Engineer: The binder covers a surface near the C-terminus of the target, a glutaredoxin domain-containing protein from Alcanivorax, where a helix lies beside strands and loops.

The target sequence is: MKRLVTKWKRWFQGSDSPALGRSPAQQRTLDQAGENLTLFFFPSCPFCRKVLREIEHMQLTIECRNIRQDVGARDALKAGGGRTTVPCLLISEGEQVQWLYESSDIVRFLRAWSASVLSG

The starting design, an 89-residue helical minibinder, is: SEEEREERRRERLLAEIETLLTMVEALAQISSNKKKIAWLFVELANLEKAIEEKEESAEEAAEELEALEEFLTALMIETAKDRAAKAAQ

This is the structural model for those sequences.
Amino acid sequence: MKRLVTKWKRWFQGSDSPALGRSPAQQRTLDQAGENLTLFFFPSCPFCRKVLREIEHMQLTIECRNIRQDVGARDALKAGGGRTTVPCLLISEGEQVQWLYESSDIVRFLRAWSASVLSG
Amino acid sequence: SEEEREERRRERLLAEIETLLTMVEALAQISSNKKKIAWLFVELANLEKAIEEKEESAEEAAEELEALEEFLTALMIETAKDRAAKAAQ
């Protein structure tokens, strides 16, 4: 009983989940595109943890900068985004630079963005 | 009252923004233009927030939303043309 339940959970969790349905080539494409994204956060923030859980669930490779341990990250967020609130996602697509606040918007964005990346 | 009419205008704009966000999410499933998808999503999300926080008038928000809707229309046309070109190969 215990081993069967654990086996089922691994099937539906993380990178082992069939629900993602990604080939290795698709995952490499997504990882490369993820280099254009940076999440600003701090670990004890519940809204940040919501976004981090979604990143893990979707198996995304995104740079995460802790604004309470990295002064450069806090300064970059203030200078670029205009506010030091987190979570905040920096989106750098070529010359296009955007700052997206709000955990629910970031989660919806990541789902739409990843779908578009894989549509290529 | 004027305040009630302004609030109803905001409610309509928010509902329209949510419709457009849903369309962007659907378009993302078939469009490989991640730059334009990202830009449009973020602009709609920021406009939604600005309306919710009353950072601008309903009239100003309506003008911005009209421009974003035009952008979405252009992106849908671009996506349709790209898909038609692929089908012809």
């Amino acid at each position: 009983m215990k081993r069967l339940v654990t086996k089922w959970k691994r099937w539906f969790q993380g990178s082992d989940s069939p629900a993602l349905g990604r080939s290795p080539a698709q995952q490499r494409t997504l990882d490369q595109a993820g280099e254009n994204l940076t999440l600003f956060f701090f670990p004890s923030c519940p809204f940040c943890r919501k976004v981090l859980r979604e990143i893990e669930h979707m198996q995304l490779t995104i740079e995460c900068r802790n604004i309470r341990q990295d002064v450069g990250a806090r300064d970059a967020l203030k200078a670029g985004g205009g506010r030091t609130t987190v979570p905040c996602l920096l989106i750098s697509e070529g010359e296009q630079v955007q700052w997206l606040y709000e955990s629910s918007d970031i989660v919806r964005f990541l789902r739409a963005w990843s779908a578009s990346v894989l549509s290529g | 009252s004027e305040e009630e009419r302004e609030e109803r205008r905001r409610e309509r704009l928010l509902a329209e923004i949510e419709t457009l966000l849903t369309m962007v999410e659907a378009l993302a499933q078939i469009s490989s233009n991640k730059k334009k998808i990202a830009w449009l999503f973020v602009e709609l999300a920021n406009l939604e927030k600005a309306i919710e926080e009353k950072e601008e008038s309903a009239e100003e928000a309506a003008e911005e939303l009209e421009a974003l809707e035009e952008f979405l229309t252009a992106l849908m046309i671009e996506t349709a043309k790209d898909r038609a070109a692929k089908a012809a190969q």

How does it sit there?

Analyst: The binder's first two helices lie against the target's final helix, around R108, F109 and S116, and the second also crosses a strand at Q98. All structures and outcomes here are computed predictions of the interface, with nothing measured.

Engineer: What does A26K do, in the binder's first helix?

Analyst: It is expected to hurt badly. A26 has no lasting contact with the target, yet with lysine the model cannot place the binder reliably. The contacts don't explain why.

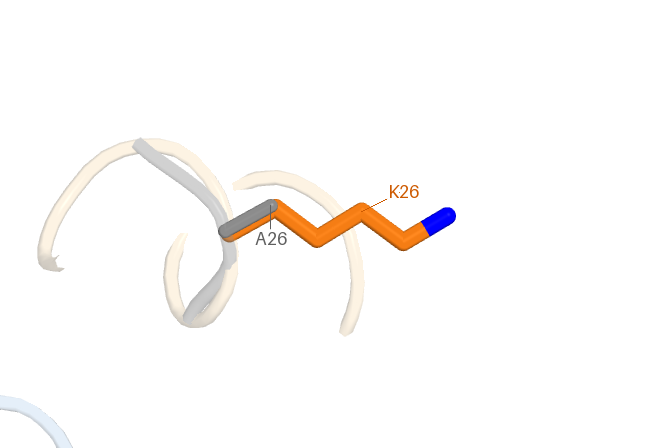
A26K, with the old side chain gray and the new one orange; target residues are blue in these close-ups, though none is near enough to appear here. Here and below, any dashes link polar atoms that lie close in one sampled model; the discussion ignores those that don't recur across predictions.

Engineer: And E53R, in the second helix?

Analyst: This mutant is more likely to bind, by the model, and becomes the best design so far. E53 has no stable partner, whereas arginine forms a salt bridge with the target's E102, despite the like charge of target R83 nearby. The binder's K49 switches from E102 to D105, so two acidic target residues now each have a positive partner, which probably explains the gain.

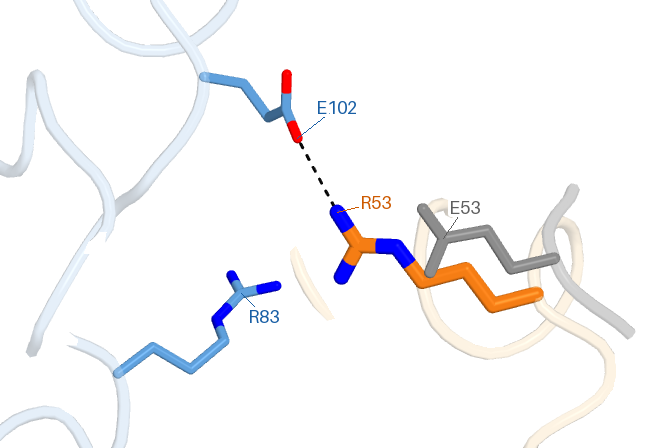
E53R with target residues R83 and E102.

Engineer: What about K35N+A45H, both in that helix?

Analyst: The pair is expected to hurt severely. The binder's K35 rests against target E93, and A45 just grazes target L100 and D105. After the change, no dependable pose emerges. Histidine may crowd a space suited to alanine, or the lysine may be missed, but the two effects cannot be separated.

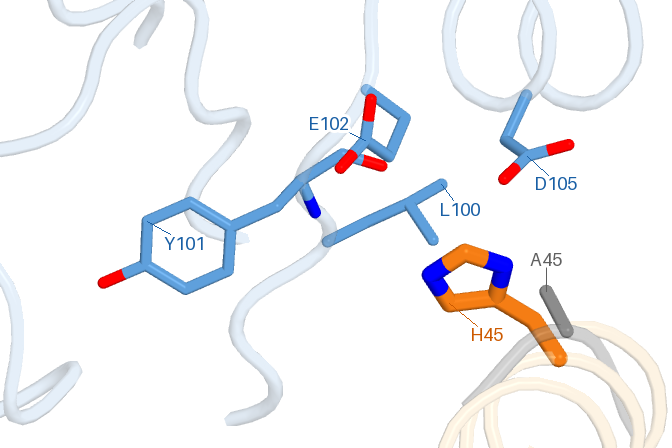
A45H with target residues L100, Y101, E102 and D105.

Engineer: How does S32A+F41L fare?

Analyst: By the model, it is far less likely to bind. In the binder's connecting loop, S32 lies against target S119, while alanine only brushes that area. In the second helix, F41 presses on target R108 and F109; leucine keeps F109 and meets A112, but leaves R108. A flat ring can cover both an arginine and another aromatic, so its loss may matter, though S32A could share the blame.

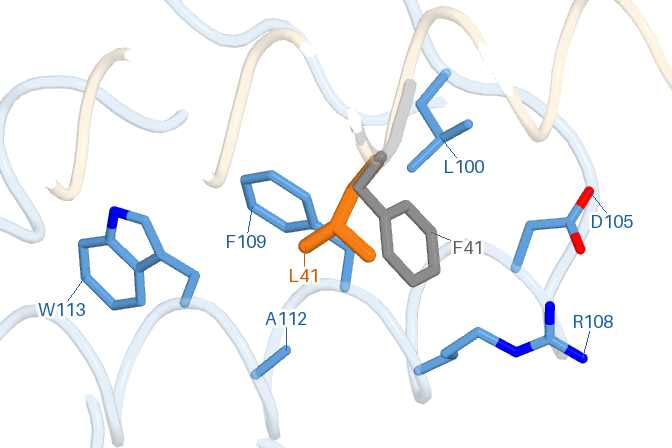
F41L with target residues L100, D105, R108, F109, A112 and W113.

Engineer: What happens with T22V+R53N?

Analyst: That combination is expected to hurt. Binder position 22, in the first helix, skims target R108 as either threonine or valine. Asparagine at 53 is short and neutral, and loses the salt bridge to target E102. That is the likelier cause, although this pair doesn't isolate it.

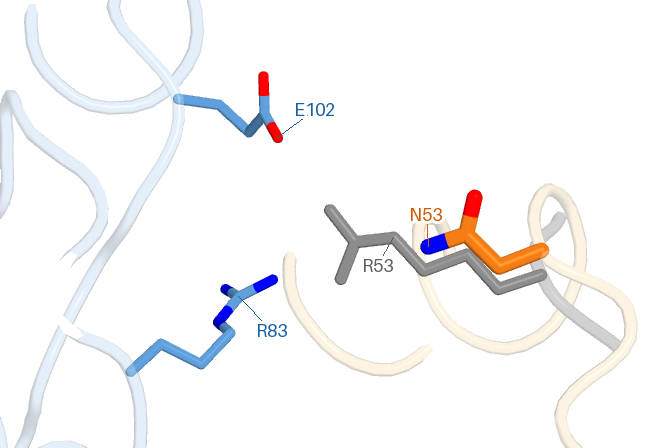
R53N with target residues R83 and E102.

Engineer: And E18R+K35P?

Analyst: Binding becomes much less likely, by the model. Arginine at 18, in the first helix, gives up the glutamate's salt bridge with target R108. Proline at 35 still touches target E93, but removes a positive charge beside that acid and constrains the backbone. Either substitution could contribute.

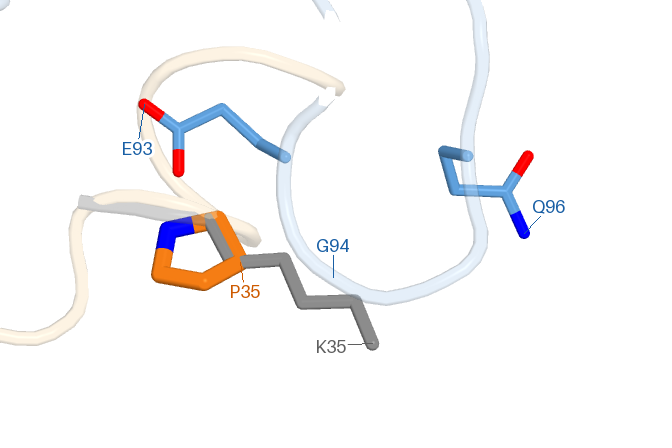
K35P with target residues E93, G94 and Q96.

Engineer: What does F41P do?

Analyst: It is expected to do great harm. The ring against target R108 and F109 is gone, and the binder has no convincing placement. Proline also breaks backbone hydrogen bonding in mid-helix, so both packing and shape may suffer.

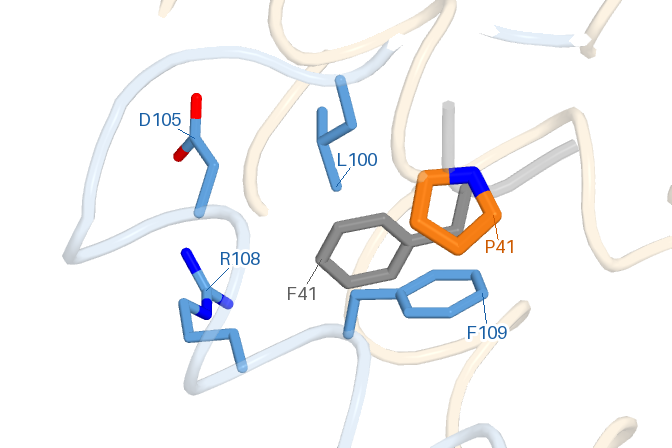
F41P laid onto the earlier design's pose, with target residues L100, D105, R108 and F109.

Engineer: How about A38L, a turn earlier in that helix?

Analyst: This mutant is far less likely to bind, by the model. Alanine sits against target F109, and leucine reaches A112 and W113 as well. However, the binder's A28 loses its packing on A112 and its hydrogen bond to S119, and its backbone pairing with S116 is rearranged. The extra bulk seems to shift the binder, costing more than the added contacts return.

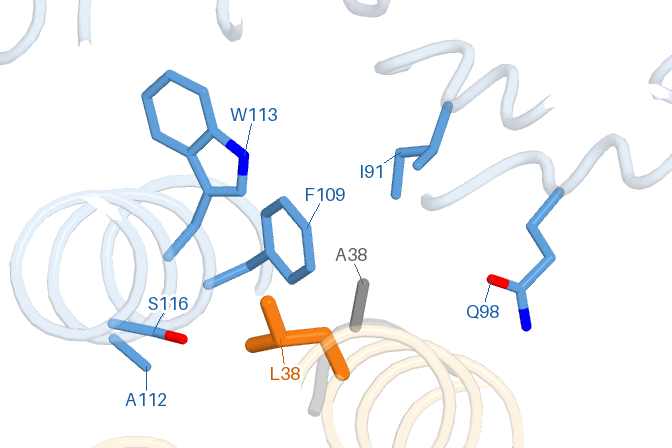
A38L with target residues I91, Q98, F109, A112, W113 and S116.

Engineer: And E18W?

Analyst: Expect it to hurt. The salt bridge to target R108 disappears, and tryptophan finds no lasting contact in exchange. Like arginine earlier, it cannot supply the negative charge that appears to suit this position.

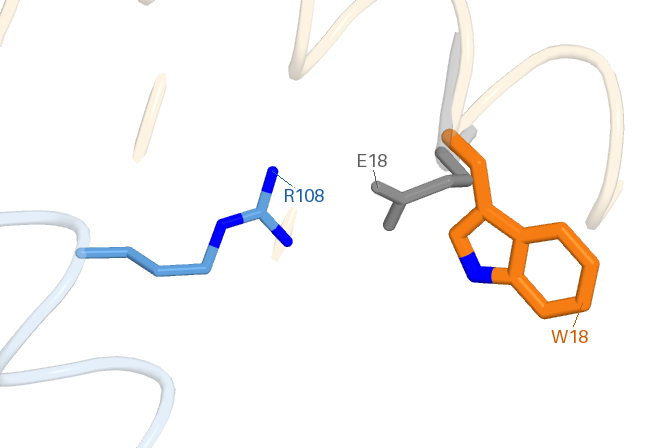
E18W with target residue R108.

Engineer: What about S31G, in the loop?

Analyst: The model makes it less likely to bind. S31 hydrogen-bonds to target S116, while glycine only glances off S119 and G120. Binder neighbours suffer too: A28 and S32 lose contacts with S119, and K34 loses its hydrogen bond to S116. Glycine's flexibility may loosen the loop's hold on the end of the target helix.

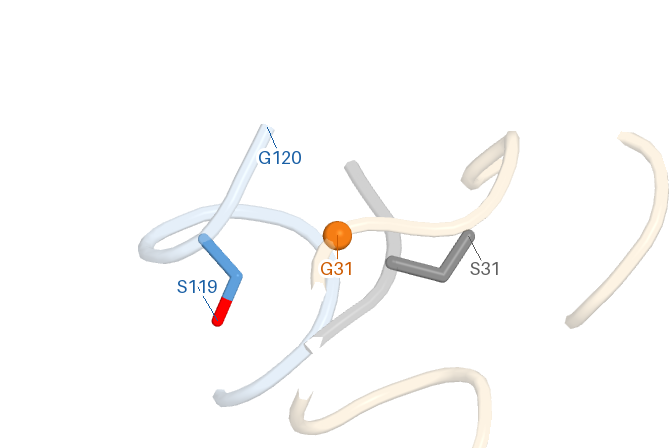
S31G with target residues S119 and G120.

Engineer: What does R53V do?

Analyst: It is expected to hurt. Valine loses the salt bridge with target E102 and gains no partner. Since glutamate and asparagine also fail to engage the target here, a long, positive side chain is probably what counts.

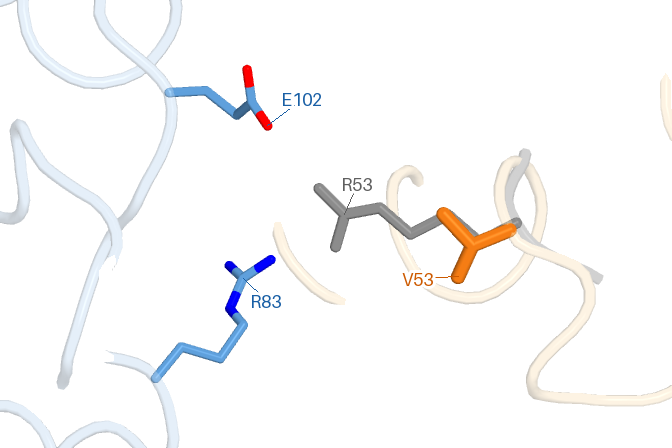
R53V with target residues R83 and E102.

Engineer: And F41Y?

Analyst: Tyrosine leaves the design much less likely to bind, by the model. It adds only a hydroxyl to the ring that lies on target R108 and F109, yet the pose becomes uncertain. There may be no room or partner for that polar group. With the leucine and proline mutants, this suggests a site closely fitted to phenylalanine.

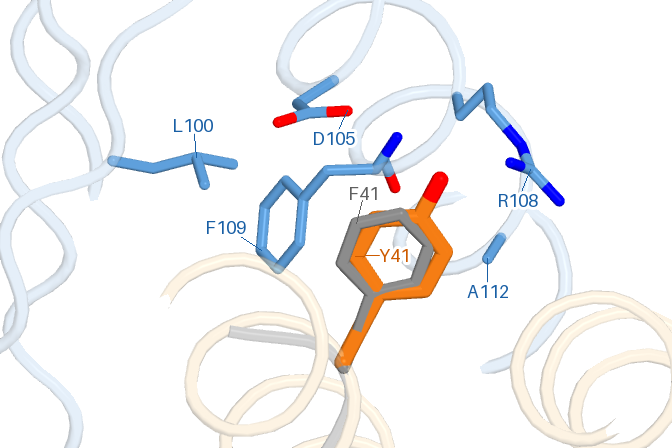
F41Y laid onto the earlier design's pose, with target residues L100, D105, R108, F109 and A112.

Engineer: How does K49R fare, in the second helix?

Analyst: It is expected to help, and joins E53R in the best design so far. Both side chains lie against target E102 and form a salt bridge with D105. Elsewhere, binder L21 settles onto target R108, while S32 slips off S119. Arginine's broad charged group may pair better with the acids, but the contacts alone don't establish that.

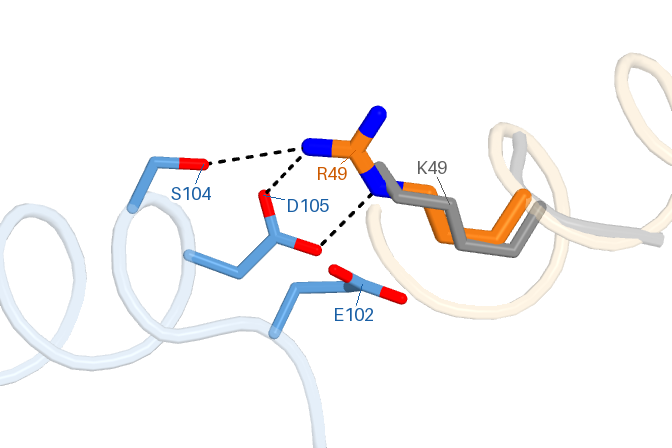
K49R with target residues E102, S104 and D105.

Engineer: What about K34P+I77K?

Analyst: The result is more likely to bind, by the model, and both substitutions stay in the best design so far. K34, at the start of the second helix, touches target A33 and V117, bridges to E93 and hydrogen-bonds to S116. Proline keeps V117 and nestles against S116, giving up the rest. It often suits a helix's first turn and may stiffen this corner. Position 77, in the third helix, has no steady target contact either way, but neither substitution can be credited alone.

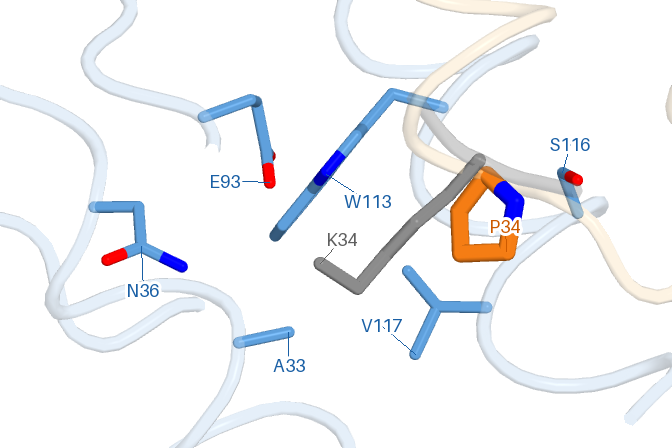
K34P with target residues A33, N36, E93, W113, S116 and V117.

Engineer: And I30V, at the end of the first helix?

Analyst: No real change is expected, so the best design so far keeps isoleucine. Both residues only brush target S119, and the missing carbon apparently matters little.

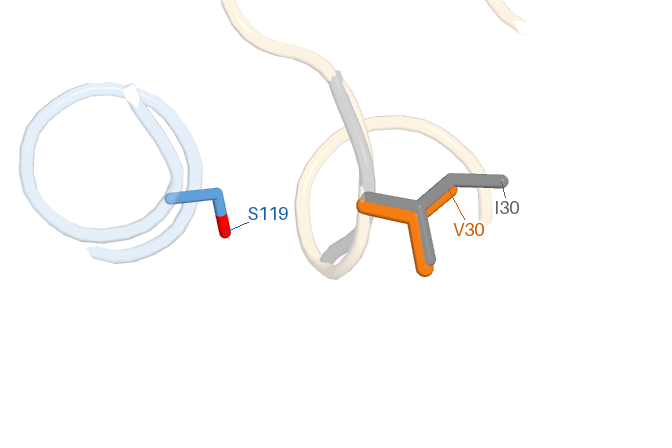
I30V with target residue S119.

Engineer: What does T73E do, in the third helix?

Analyst: The design is about as likely to bind, by the model, and T73 stays. Neither side chain holds a contact with the target, so the new charge has no partner there.

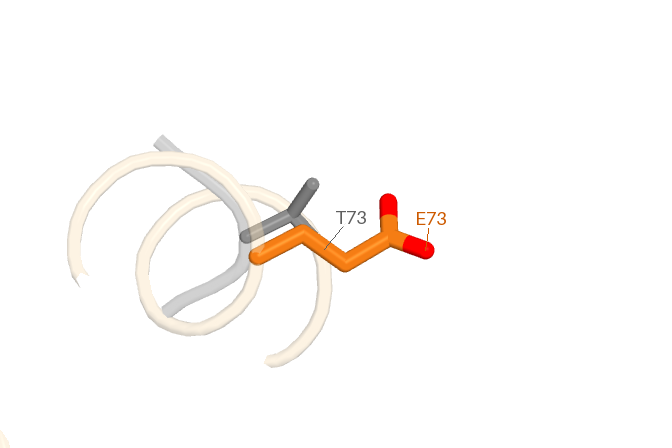
T73E, with no target residue near enough to be drawn.

Engineer: How about T22E+M23L?

Analyst: Together they are expected neither to help nor to hurt, and are not kept. Glutamate at 22 grazes target R108, as threonine does, without forming a salt bridge. Position 23 stays off the interface. Simply being near an opposite charge seems insufficient.

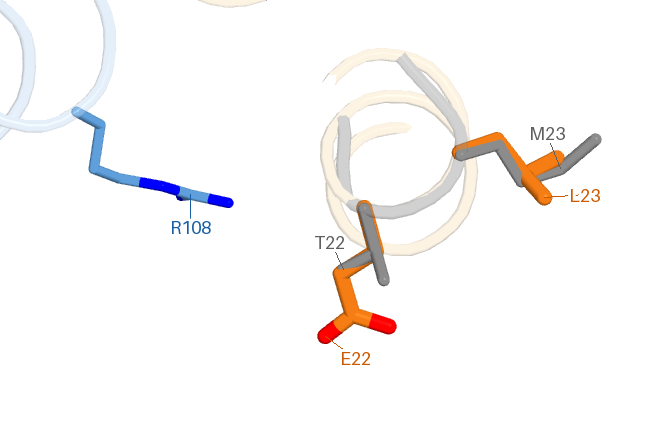
T22E+M23L with target residue R108.

Engineer: And W39K+T73E?

Analyst: By the model, the chance of binding hardly moves, and the pair is left out. W39, in the second helix, packs against and hydrogen-bonds with target Q98. Lysine touches Q96 instead, and binder E43 also loses its hydrogen bond to Q98. This time E73 meets target L4 and bridges to K7. That may offset the losses, or tryptophan may be dispensable.

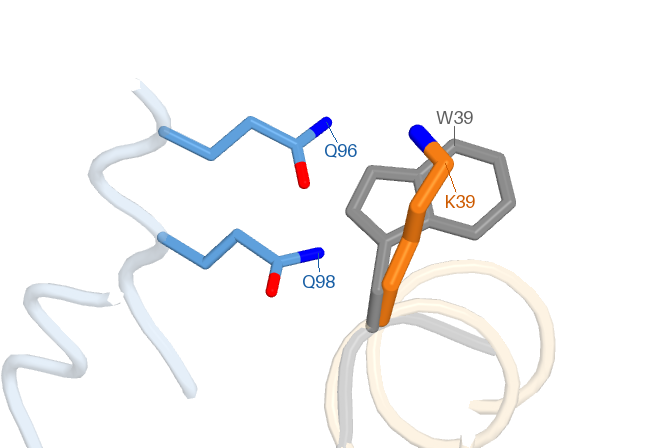
W39K with target residues Q96 and Q98, the old binder laid onto the new pose.

Engineer: Which design comes out best overall?

Analyst: The one carrying K34P+K49R+E53R+I77K. It is far more likely to bind than the starting design, by the model, and its interface is predicted with confidence.

Its sequence is: SEEEREERRRERLLAEIETLLTMVEALAQISSNPKKIAWLFVELANLERAIERKEESAEEAAEELEALEEFLTALMKETAKDRAAKAAQ

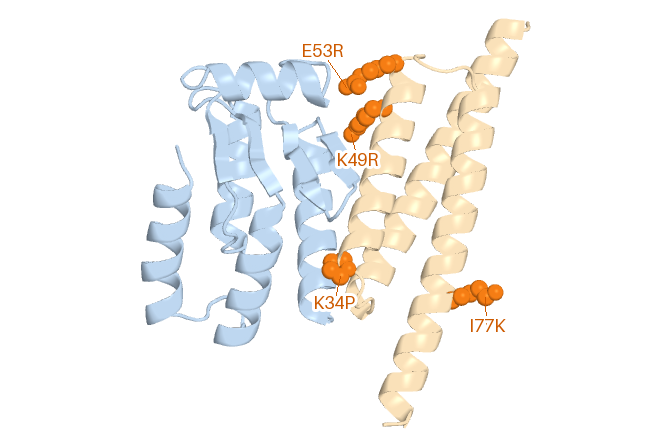
The whole final complex, with the target pale blue, the binder pale orange and the side chains that differ from the start as orange spheres.

Engineer: So what does this target want from a binder?

Analyst: The predictions favor a snug nonpolar centre around target F109, with phenylalanine at binder position 41, small alanine at 38, and V42 alongside. Around it they favor matched charges: binder E18 and E25 facing target R108, and arginines at 49 and 53 facing target D105 and E102. At the end of the target helix, they favor keeping the hydrogen bonds from binder A28, Q29 and S31 to S116 and S119, with proline fitting at 34.

They argue against extra bulk at 38, replacing F41 even with tyrosine, glycine at 31, lysine at 26, and losing the charge at 18 or 53. K35 and A45 are safer left alone, though that evidence comes only from paired substitutions. Binder positions 22, 23, 30 and 73 appear more tolerant.